# Binder design against a DUF7122 domain-containing protein

Target sequence: MSDDETYLGLGEGEAAPDEHDTTSDASDRTETDLDENVSHRFDRLAPTDAERTVAGRPSREAVLQWWDDRFGIPPATFAEHTLWEKGNGKLWVLAGDAADPSDVEAVGMTFLRTRQEHWKPTTDAVQRFGDAATQNVIELKREEARRFAAGEDQSIDRWDGDWGYLIAAHELAGDRAILGVGLYVHGELRSMVPKGRRRDL

Starting binder: SLESYLEKLARSIREGREFTQIVIIKPSAFKGLSKKRKKQLKSFKRKANKAMKTGDDLALAELNKEVKAFVAEVEADQ

Co-folded model of the target and the binder:
């Protein structure tokens, strides 16, 4: 049973509220002129906001800025990657590029969920790129890291930074090991490690 | 152990860019594919979805090799 307590947005995985929510962004009048999202195929994100053609789909620029704003991961981290959407707000990251989106069955790996008001990073993205993060990284003690990897929620009162999605890390032999994504609200860190990846260590 | 698991995660982070290279192309993107090769492409999609759902990085790395080899074979056949 996944967490259904979402203090920064609707974090419940089933997306039960509404996958058709089109009130997704802060764009001015230009949003009403954009094409409807054809959610059954992979489409590349436009490079900039000005080049957007699909309603509700963020630009590459906006997505990379979000990673920098939230976690301090520089946009240059993704310089050789392309970003894609399949579904409403479900983003994927690919090293390199791909041909015509109509010809593609799968690209790279999951990256970000943007249909919620508070965008949700994926465990895949955080584990692969989180070593570049400079903020909103919560350092877990050994037993806390073990519980986090098992998918357990924990009270951690010492965190005095931003609430919401955090990158969970543990120091091992002087190096930072990235565990995944947690959701921190009201003194509790919830492990977002997917069910299939939980480890009883 | 926790330490072994964390070392594996750290290595996965350093290698993450490599694992984001997989692309599965639809059978319709290739002309004249045999029934066998079309079945292979569908199998690649199934394997990719399973590996991504479970976070099986080793399965994804092996699948990427298989897909690249498949594409090379098909392109050689024209």
């Amino acid at each position: 049973m996944s967490d259904d307590e979402t203090y920064l947005g609707l974090g419940e995985g089933e997306a039960a509220p509404d996958e058709h929510d089109t009130t997704s962004d802060a764009s001015d009048r230009t949003e009403t002129d954009l094409d409807e999202n054809v959610s059954h195929r992979f489409d590349r994100l436009a490079p900039t906001d000005a080049e957007r053609t699909v309603a509700g789909r963020p630009s590459r620029e906006a997505v990379l800025q979000w990673w920098d704003d939230r976690f301090g991961i520089p946009p240059a981290t993704f310089a050789e990657h392309t970003l894609w959407e399949k579904g409403n707000g479900k983003l994927w990251v690919l090293a390199g590029d791909a041909a015509d989106p109509s010809d593609v069955e799968a690209v790279g790996m999951t990256f970000l969920r943007t249909r919620q008001e508070h965008w949700k990073p994926t465990t895949d993205a955080v584990q692969r790129f989180g070593d570049a993060a400079t903020q909103n990284v919560i350092e877990l003690k050994r037993e806390e890291a073990r519980r986090f990897a098992a998918g357990e929620d924990q009270s951690i009162d010492r965190w005095d930074g931003d609430w919401g999605y955090l990158i969970a890390a543990h120091e091992l032999a002087g190096d930072r090991a990235i565990l995944g994504v947690g959701l921190y609200v009201h003194g509790e860190l919830r492990s977002m490690v997917p069910k299939g990846r939980r480890r009883d260590l | 152990s926790l330490e072994s698991y964390l070392e594996k995660l750290a290595r996965s982070i350093r290698e993450g860019r490599e694992f984001t290279q997989i692309v599965i192309i639809k059978p319709s993107a290739f002309k004249g594919l045999s029934k066998k090769r079309k079945k292979q492409l569908k199998s690649f999609k199934r394997k990719a979805n399973k590996a991504m759902k479970t976070g099986d990085d080793l399965a994804l790395a092996e699948l990427n090799k298989e897909v690249k080899a498949f594409v090379a074979e098909v392109e050689a056949d024209q």

All structures and binding outcomes here are a computer model's predictions, not measurements.

## Binder helices 2 and 3

Round 1. What does D57M do to the starting design, the initial baseline?

Prediction: It is expected to diminish binding, so D57 stays. In binder helix 3, D57 forms a salt bridge with target R128. Uncharged methionine cannot do so, but the variant is not placed reliably on the target, leaving the cause uncertain.

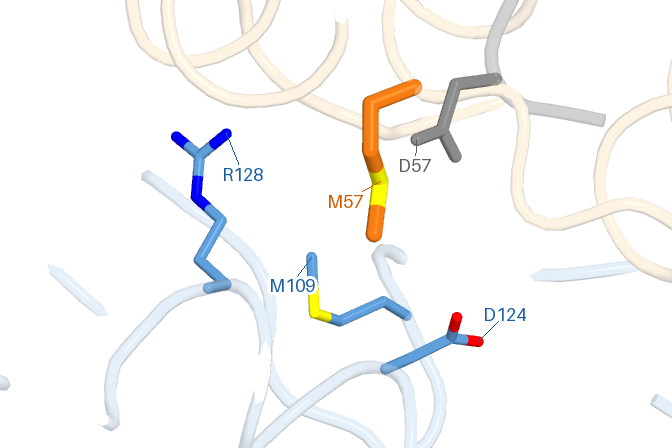
D57M with target M109, D124 and R128, showing the old side chain in gray, the new one in orange and target residues in blue. The close-ups each come from a single predicted structure, whose polar contacts are dashed; the discussion ignores those that don't recur across predictions.

Round 2. How does D57F fare at the same position?

Prediction: The calculation is largely indifferent, and the baseline stands. The salt bridge to target R128 disappears, while the ring just grazes target D124 and Q127. The charge pair therefore seems dispensable.

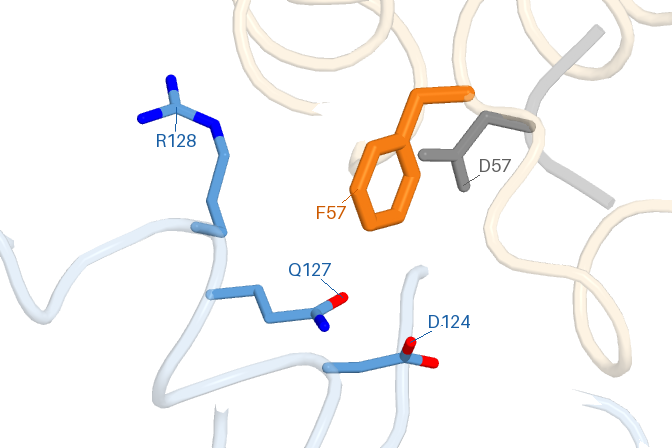
D57F with target D124, Q127 and R128.

Round 3. What follows from A48Y in helix 2?

Prediction: The calculation favors it, and Y48 enters the baseline. Alanine makes no lasting contact with the target, whereas tyrosine rests against target W92 and A106 and hydrogen-bonds to the backbone of G108. Its ring and hydroxyl probably span a gap that a methyl group cannot.

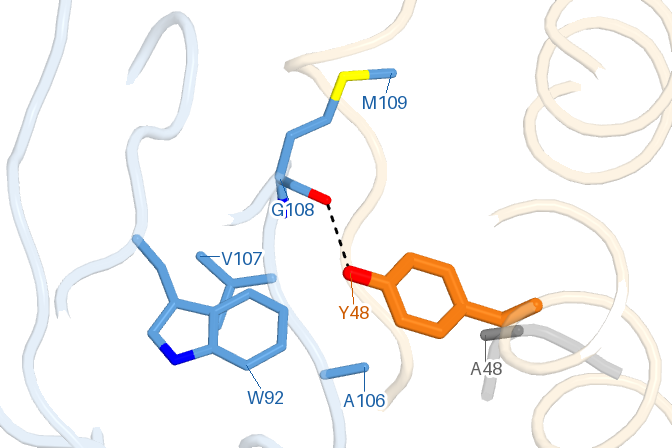
A48Y with target W92, A106, V107, G108 and M109.

## The binder's N-terminus and strand

Round 4. What is the effect of S1L?

Prediction: Computed binding hardly moves, so S1 remains. Serine and leucine both only brush target L201, suggesting that a larger nonpolar side chain finds little to grip at the tip of the chain.

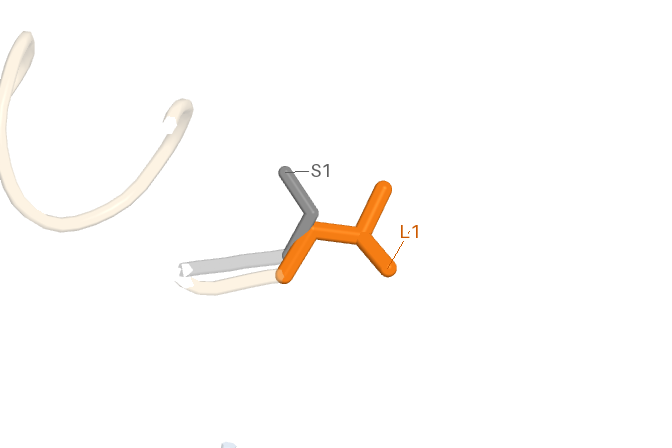
S1L, with no target residue near enough to be drawn.

Round 5. How does the strand respond to I25P?

Prediction: This replacement is predicted to boost binding and is carried forward. Isoleucine lies against target D103, while proline only skims D103 and E105. Nearby, binder V23 gains packing with target V104 and binder S28 a hydrogen bond to target D103, though binder K26 loses one to the backbone of target S102. Proline restricts the backbone and may help by positioning its neighbors.

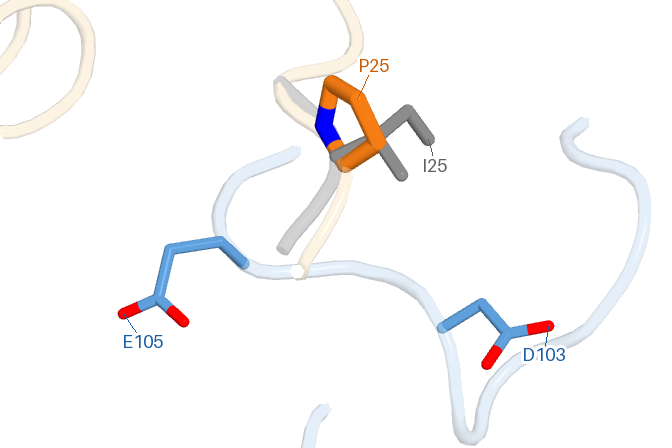
I25P with target D103 and E105.

Round 6. What about I24M, one position earlier?

Prediction: The calculation disfavors it, and I24 is retained. Both residues pack against target E105 and A106 and pair with their backbones, and binder Q21 even gains contact with target A95. The contacts do not explain the decline, although β-branched isoleucine generally suits a strand better than flexible methionine.

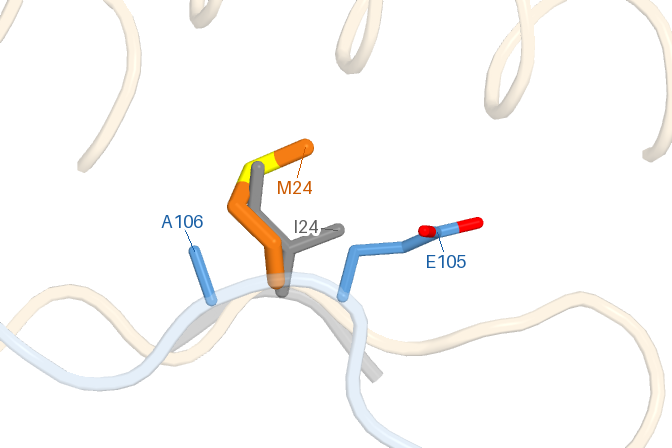
I24M with target E105 and A106.

## Helix 3, helix 1 and the adjoining loop

Round 7. What does D57F do with Y48 and P25 in place?

Prediction: Here it is expected to boost binding, and it joins the baseline. The salt bridge to target R128 gives way to packing of the ring against target Q127, while binder R17 comes to lie against R128. The same replacement is neutral in round 2, so its value apparently depends on the surrounding design.

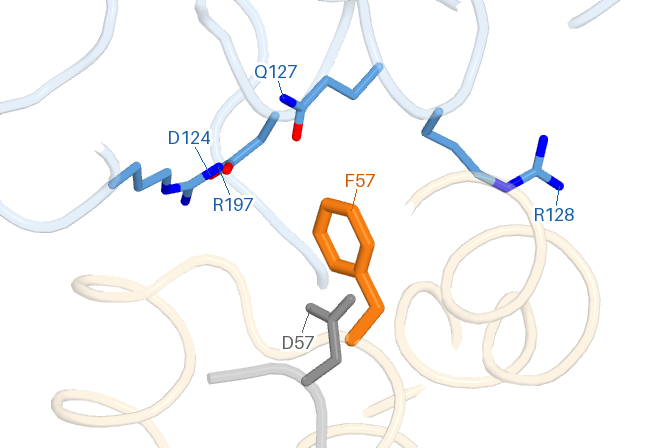
D57F with target D124, Q127, R128 and R197.

Round 8. How does F19N in helix 1 compare with the baseline?

Prediction: The two are about level in the calculation, and F19 stays. Packing against target M109 is reduced to glancing contacts with G108, M109 and R128. Binder F57 meanwhile shifts from target Q127 to D124 and R128, which may compensate.

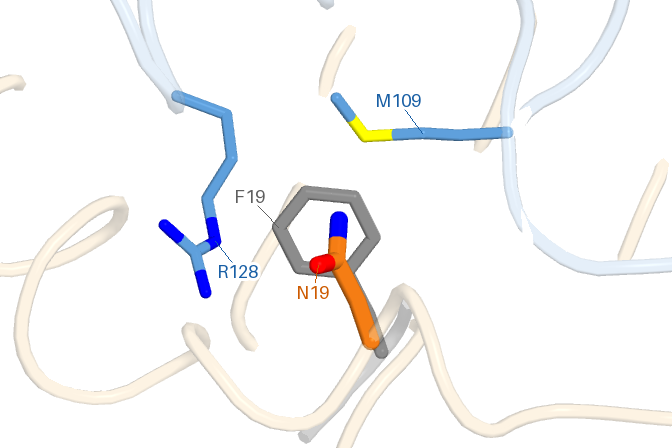
F19N with target M109 and R128.

Round 9. What happens with L6F?

Prediction: Modelled binding diminishes, so the baseline keeps L6. Leucine nestles among target H170, A177 and L179; phenylalanine trades A177 for A145. Along the helix, binder L2 moves from target A145 to R146, and binder L9 and I13 lose their packing with target Q127 and R128. The larger ring may displace the helix, at a cost that new salt bridges from binder R14 and R17 to target D175 and D131 do not repay.

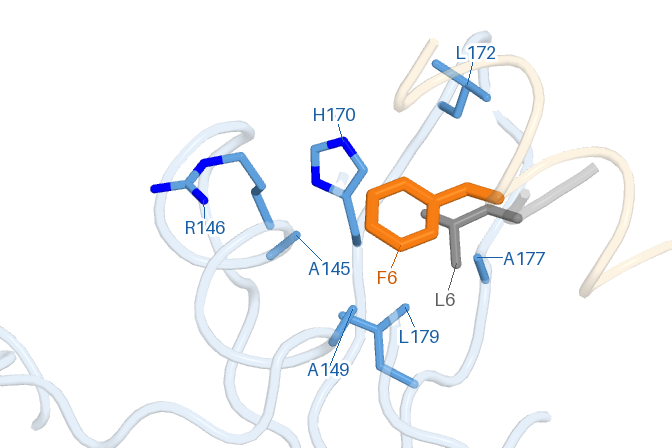
L6F with target A145, H170, L172, A177 and L179.

Round 10. What comes of F19A+I22V?

Prediction: The pair is favored by the calculation, and both replacements are kept. A19 gives up most of the contact with target M109, while V22, in the loop, preserves isoleucine's packing and backbone hydrogen bond with target G108. Binder F57 gains contact with target M109 and R128, and binder V23 loses it with target A98. Smaller side chains may let F57 settle in, but neither replacement can be credited alone.

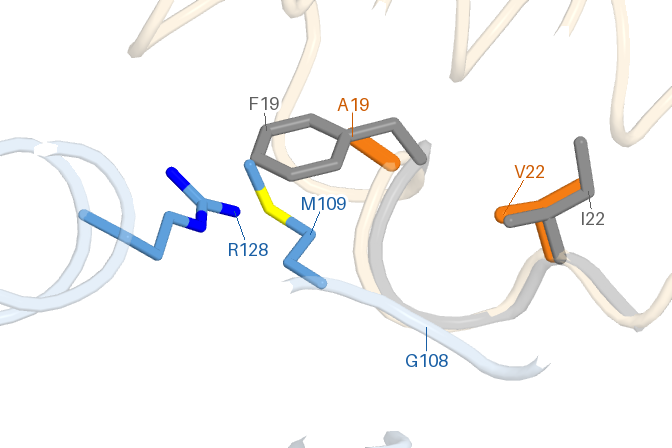
F19A+I22V with target G108, M109 and R128.

Round 11. What does Q21G do at the end of helix 1?

Prediction: It leaves computed binding much as it is, and Q21 remains. Glutamine and glycine alike sit at the fringe of target L94 and A95, so this side chain probably contributes little.

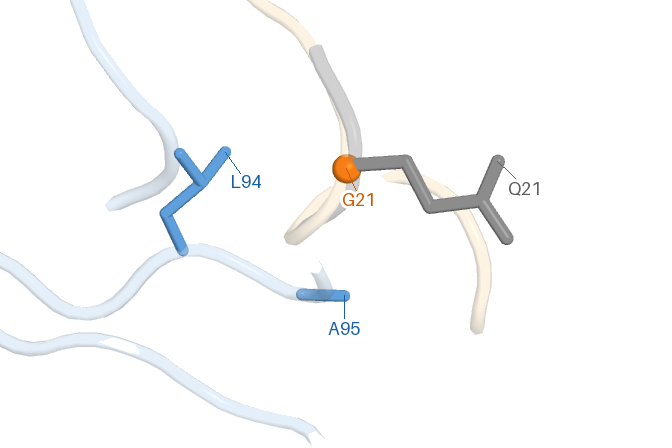
Q21G with target L94 and A95.

## Binder loops and neighboring helices

Round 12. How does G55D fare in the loop before helix 3?

Prediction: It is expected to diminish binding sharply, and G55 is retained. Glycine scarcely reaches target R197, whereas aspartate packs against it. Binder G16 gains a backbone hydrogen bond to target R128, but binder F57 loses its packing there. An acid beside arginine looks attractive, yet the loop may need glycine's small size or backbone freedom.

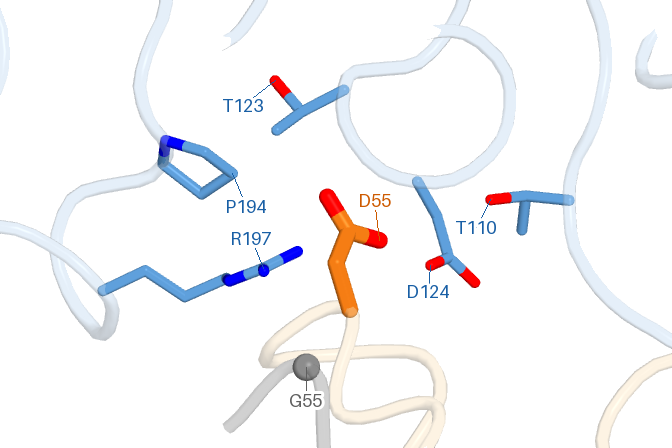
G55D with target T110, T123, D124, P194 and R197.

Round 13. What is the effect of A29K, in the loop after the strand?

Prediction: The calculation shows no clear preference, so A29 stays. Either residue lies against target D103. Lysine forms no salt bridge despite its opposite charge, and binder S28 loses its hydrogen bond to that aspartate.

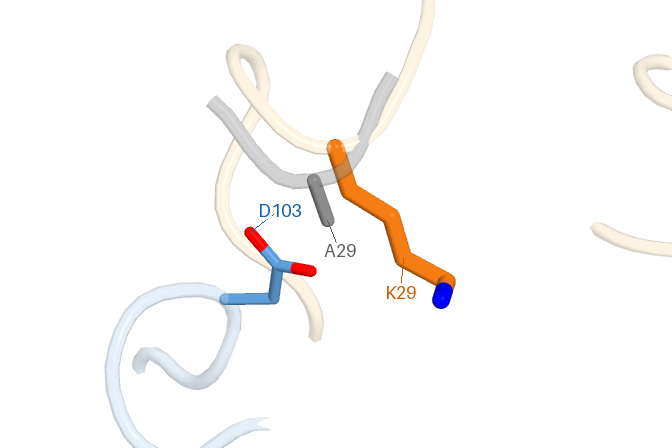
A29K with target D103.

Round 14. What follows from I13L in helix 1?

Prediction: Modelled binding holds about steady, and the baseline is unchanged. Leucine maintains the contact with target Q127 and adds packing and a backbone hydrogen bond with R128. Binder R17 loses its own packing against target R128, so the changes may cancel.

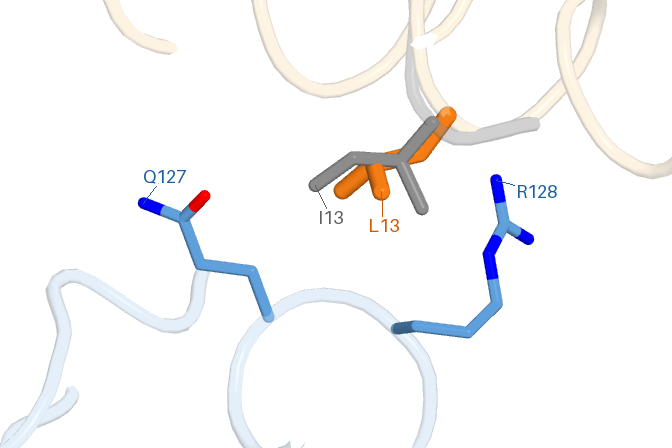
I13L with target Q127 and R128.

Round 15. How does helix 3 respond to L60E?

Prediction: The calculation strongly disfavors it, leaving L60 in place. Leucine presses against target M109, which glutamate hardly reaches, and binder V22 also loses its packing with target G108. A charged group is probably a poor substitute in this nonpolar contact.

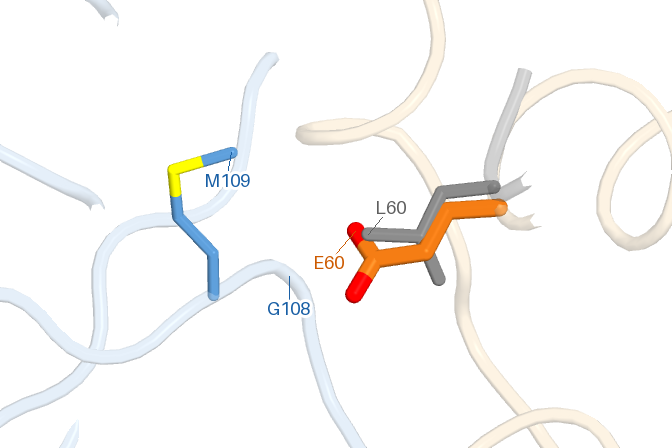
L60E with target G108 and M109.

Round 16. What happens with V22R+K26L, on either side of the strand?

Prediction: Together they are predicted to diminish binding greatly, and neither is adopted. R22 keeps the backbone hydrogen bond to target G108 but loses valine's packing. L26 reproduces lysine's backbone bond to target D103 and its contacts with D103, V104 and E105, and binder Q21 gains contact with target A95. Poorer fit at position 22 could be responsible, as could removing a positive charge beside two target acids; the round cannot separate them.

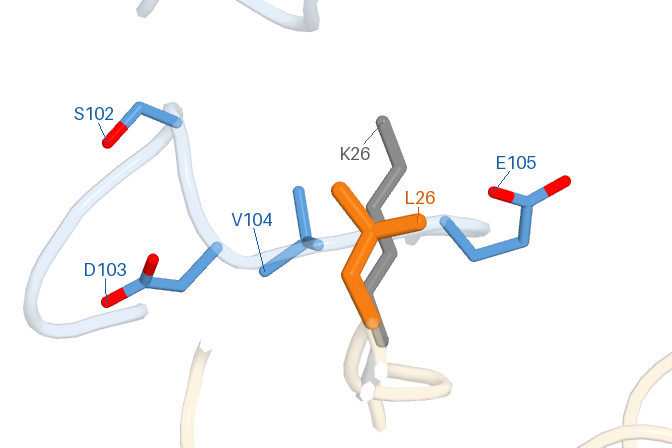
K26L with target S102, D103, V104 and E105.

Round 17. What comes of A29H+Y48V?

Prediction: This pair is heavily disfavored by the calculation, and the baseline stands. H29 still packs against target D103 and adds a hydrogen bond to it as binder S28 loses one. V48 forfeits tyrosine's contacts with target A106 and G108, and binder V22 no longer packs against G108. Round 3 makes the missing tyrosine the likelier cause, though neither replacement is tested alone.

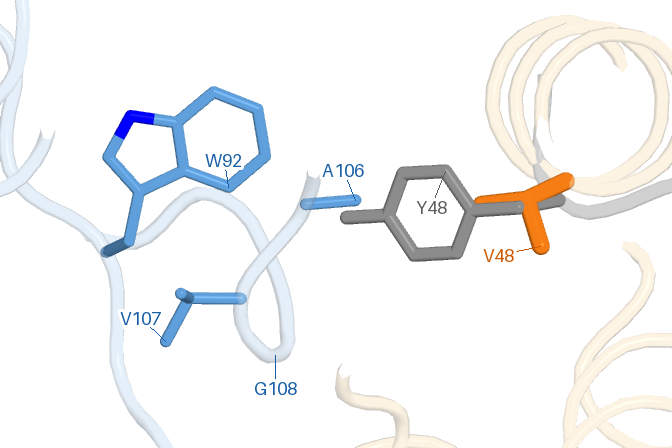
Y48V with target W92, A106, V107 and G108.

## The whole interface

The best design is the baseline set in round 10. It carries F19A+I22V+I25P+A48Y+D57F, has a confidently modelled interface and is predicted to bind far better than the starting binder.

Final binder: SLESYLEKLARSIREGREATQVVIPKPSAFKGLSKKRKKQLKSFKRKYNKAMKTGDFLALAELNKEVKAFVAEVEADQ

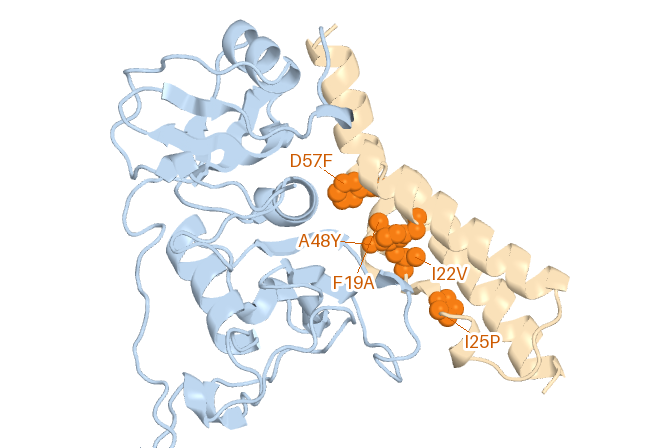
The final complex, with the target in pale blue, the binder in pale orange and side chains that differ from the start as orange spheres.

What does this target want from a binder?

The predictions favor backbone pairing from binder positions 22, 24 and 26 to target G108, A106, E105 and D103. The preferred segment has compact, branched V22 and I24, proline at 25 and lysine at 26. Binder K45 adds a salt bridge to target E105.

Beside it, they favor tyrosine at binder position 48, reaching target A106 and the G108 backbone, and nonpolar leucine at 60 against target M109. Phenylalanine at binder position 57 covers target M109, D124, Q127 and R128, although its benefit appears only with Y48 and P25 present. On helix 1, leucine suits position 6, facing target H170, A177 and L179, and alanine at 19 is favored together with V22. The replacements tried at binder positions 1, 13, 21 and 29 make little difference on their own.

The predictions argue against a bulky ring at binder position 6, methionine at 24 and, less certainly, methionine at 57. They weigh most heavily against an acid in place of G55 or L60, and against the pairs that remove V22 and K26 or sacrifice Y48.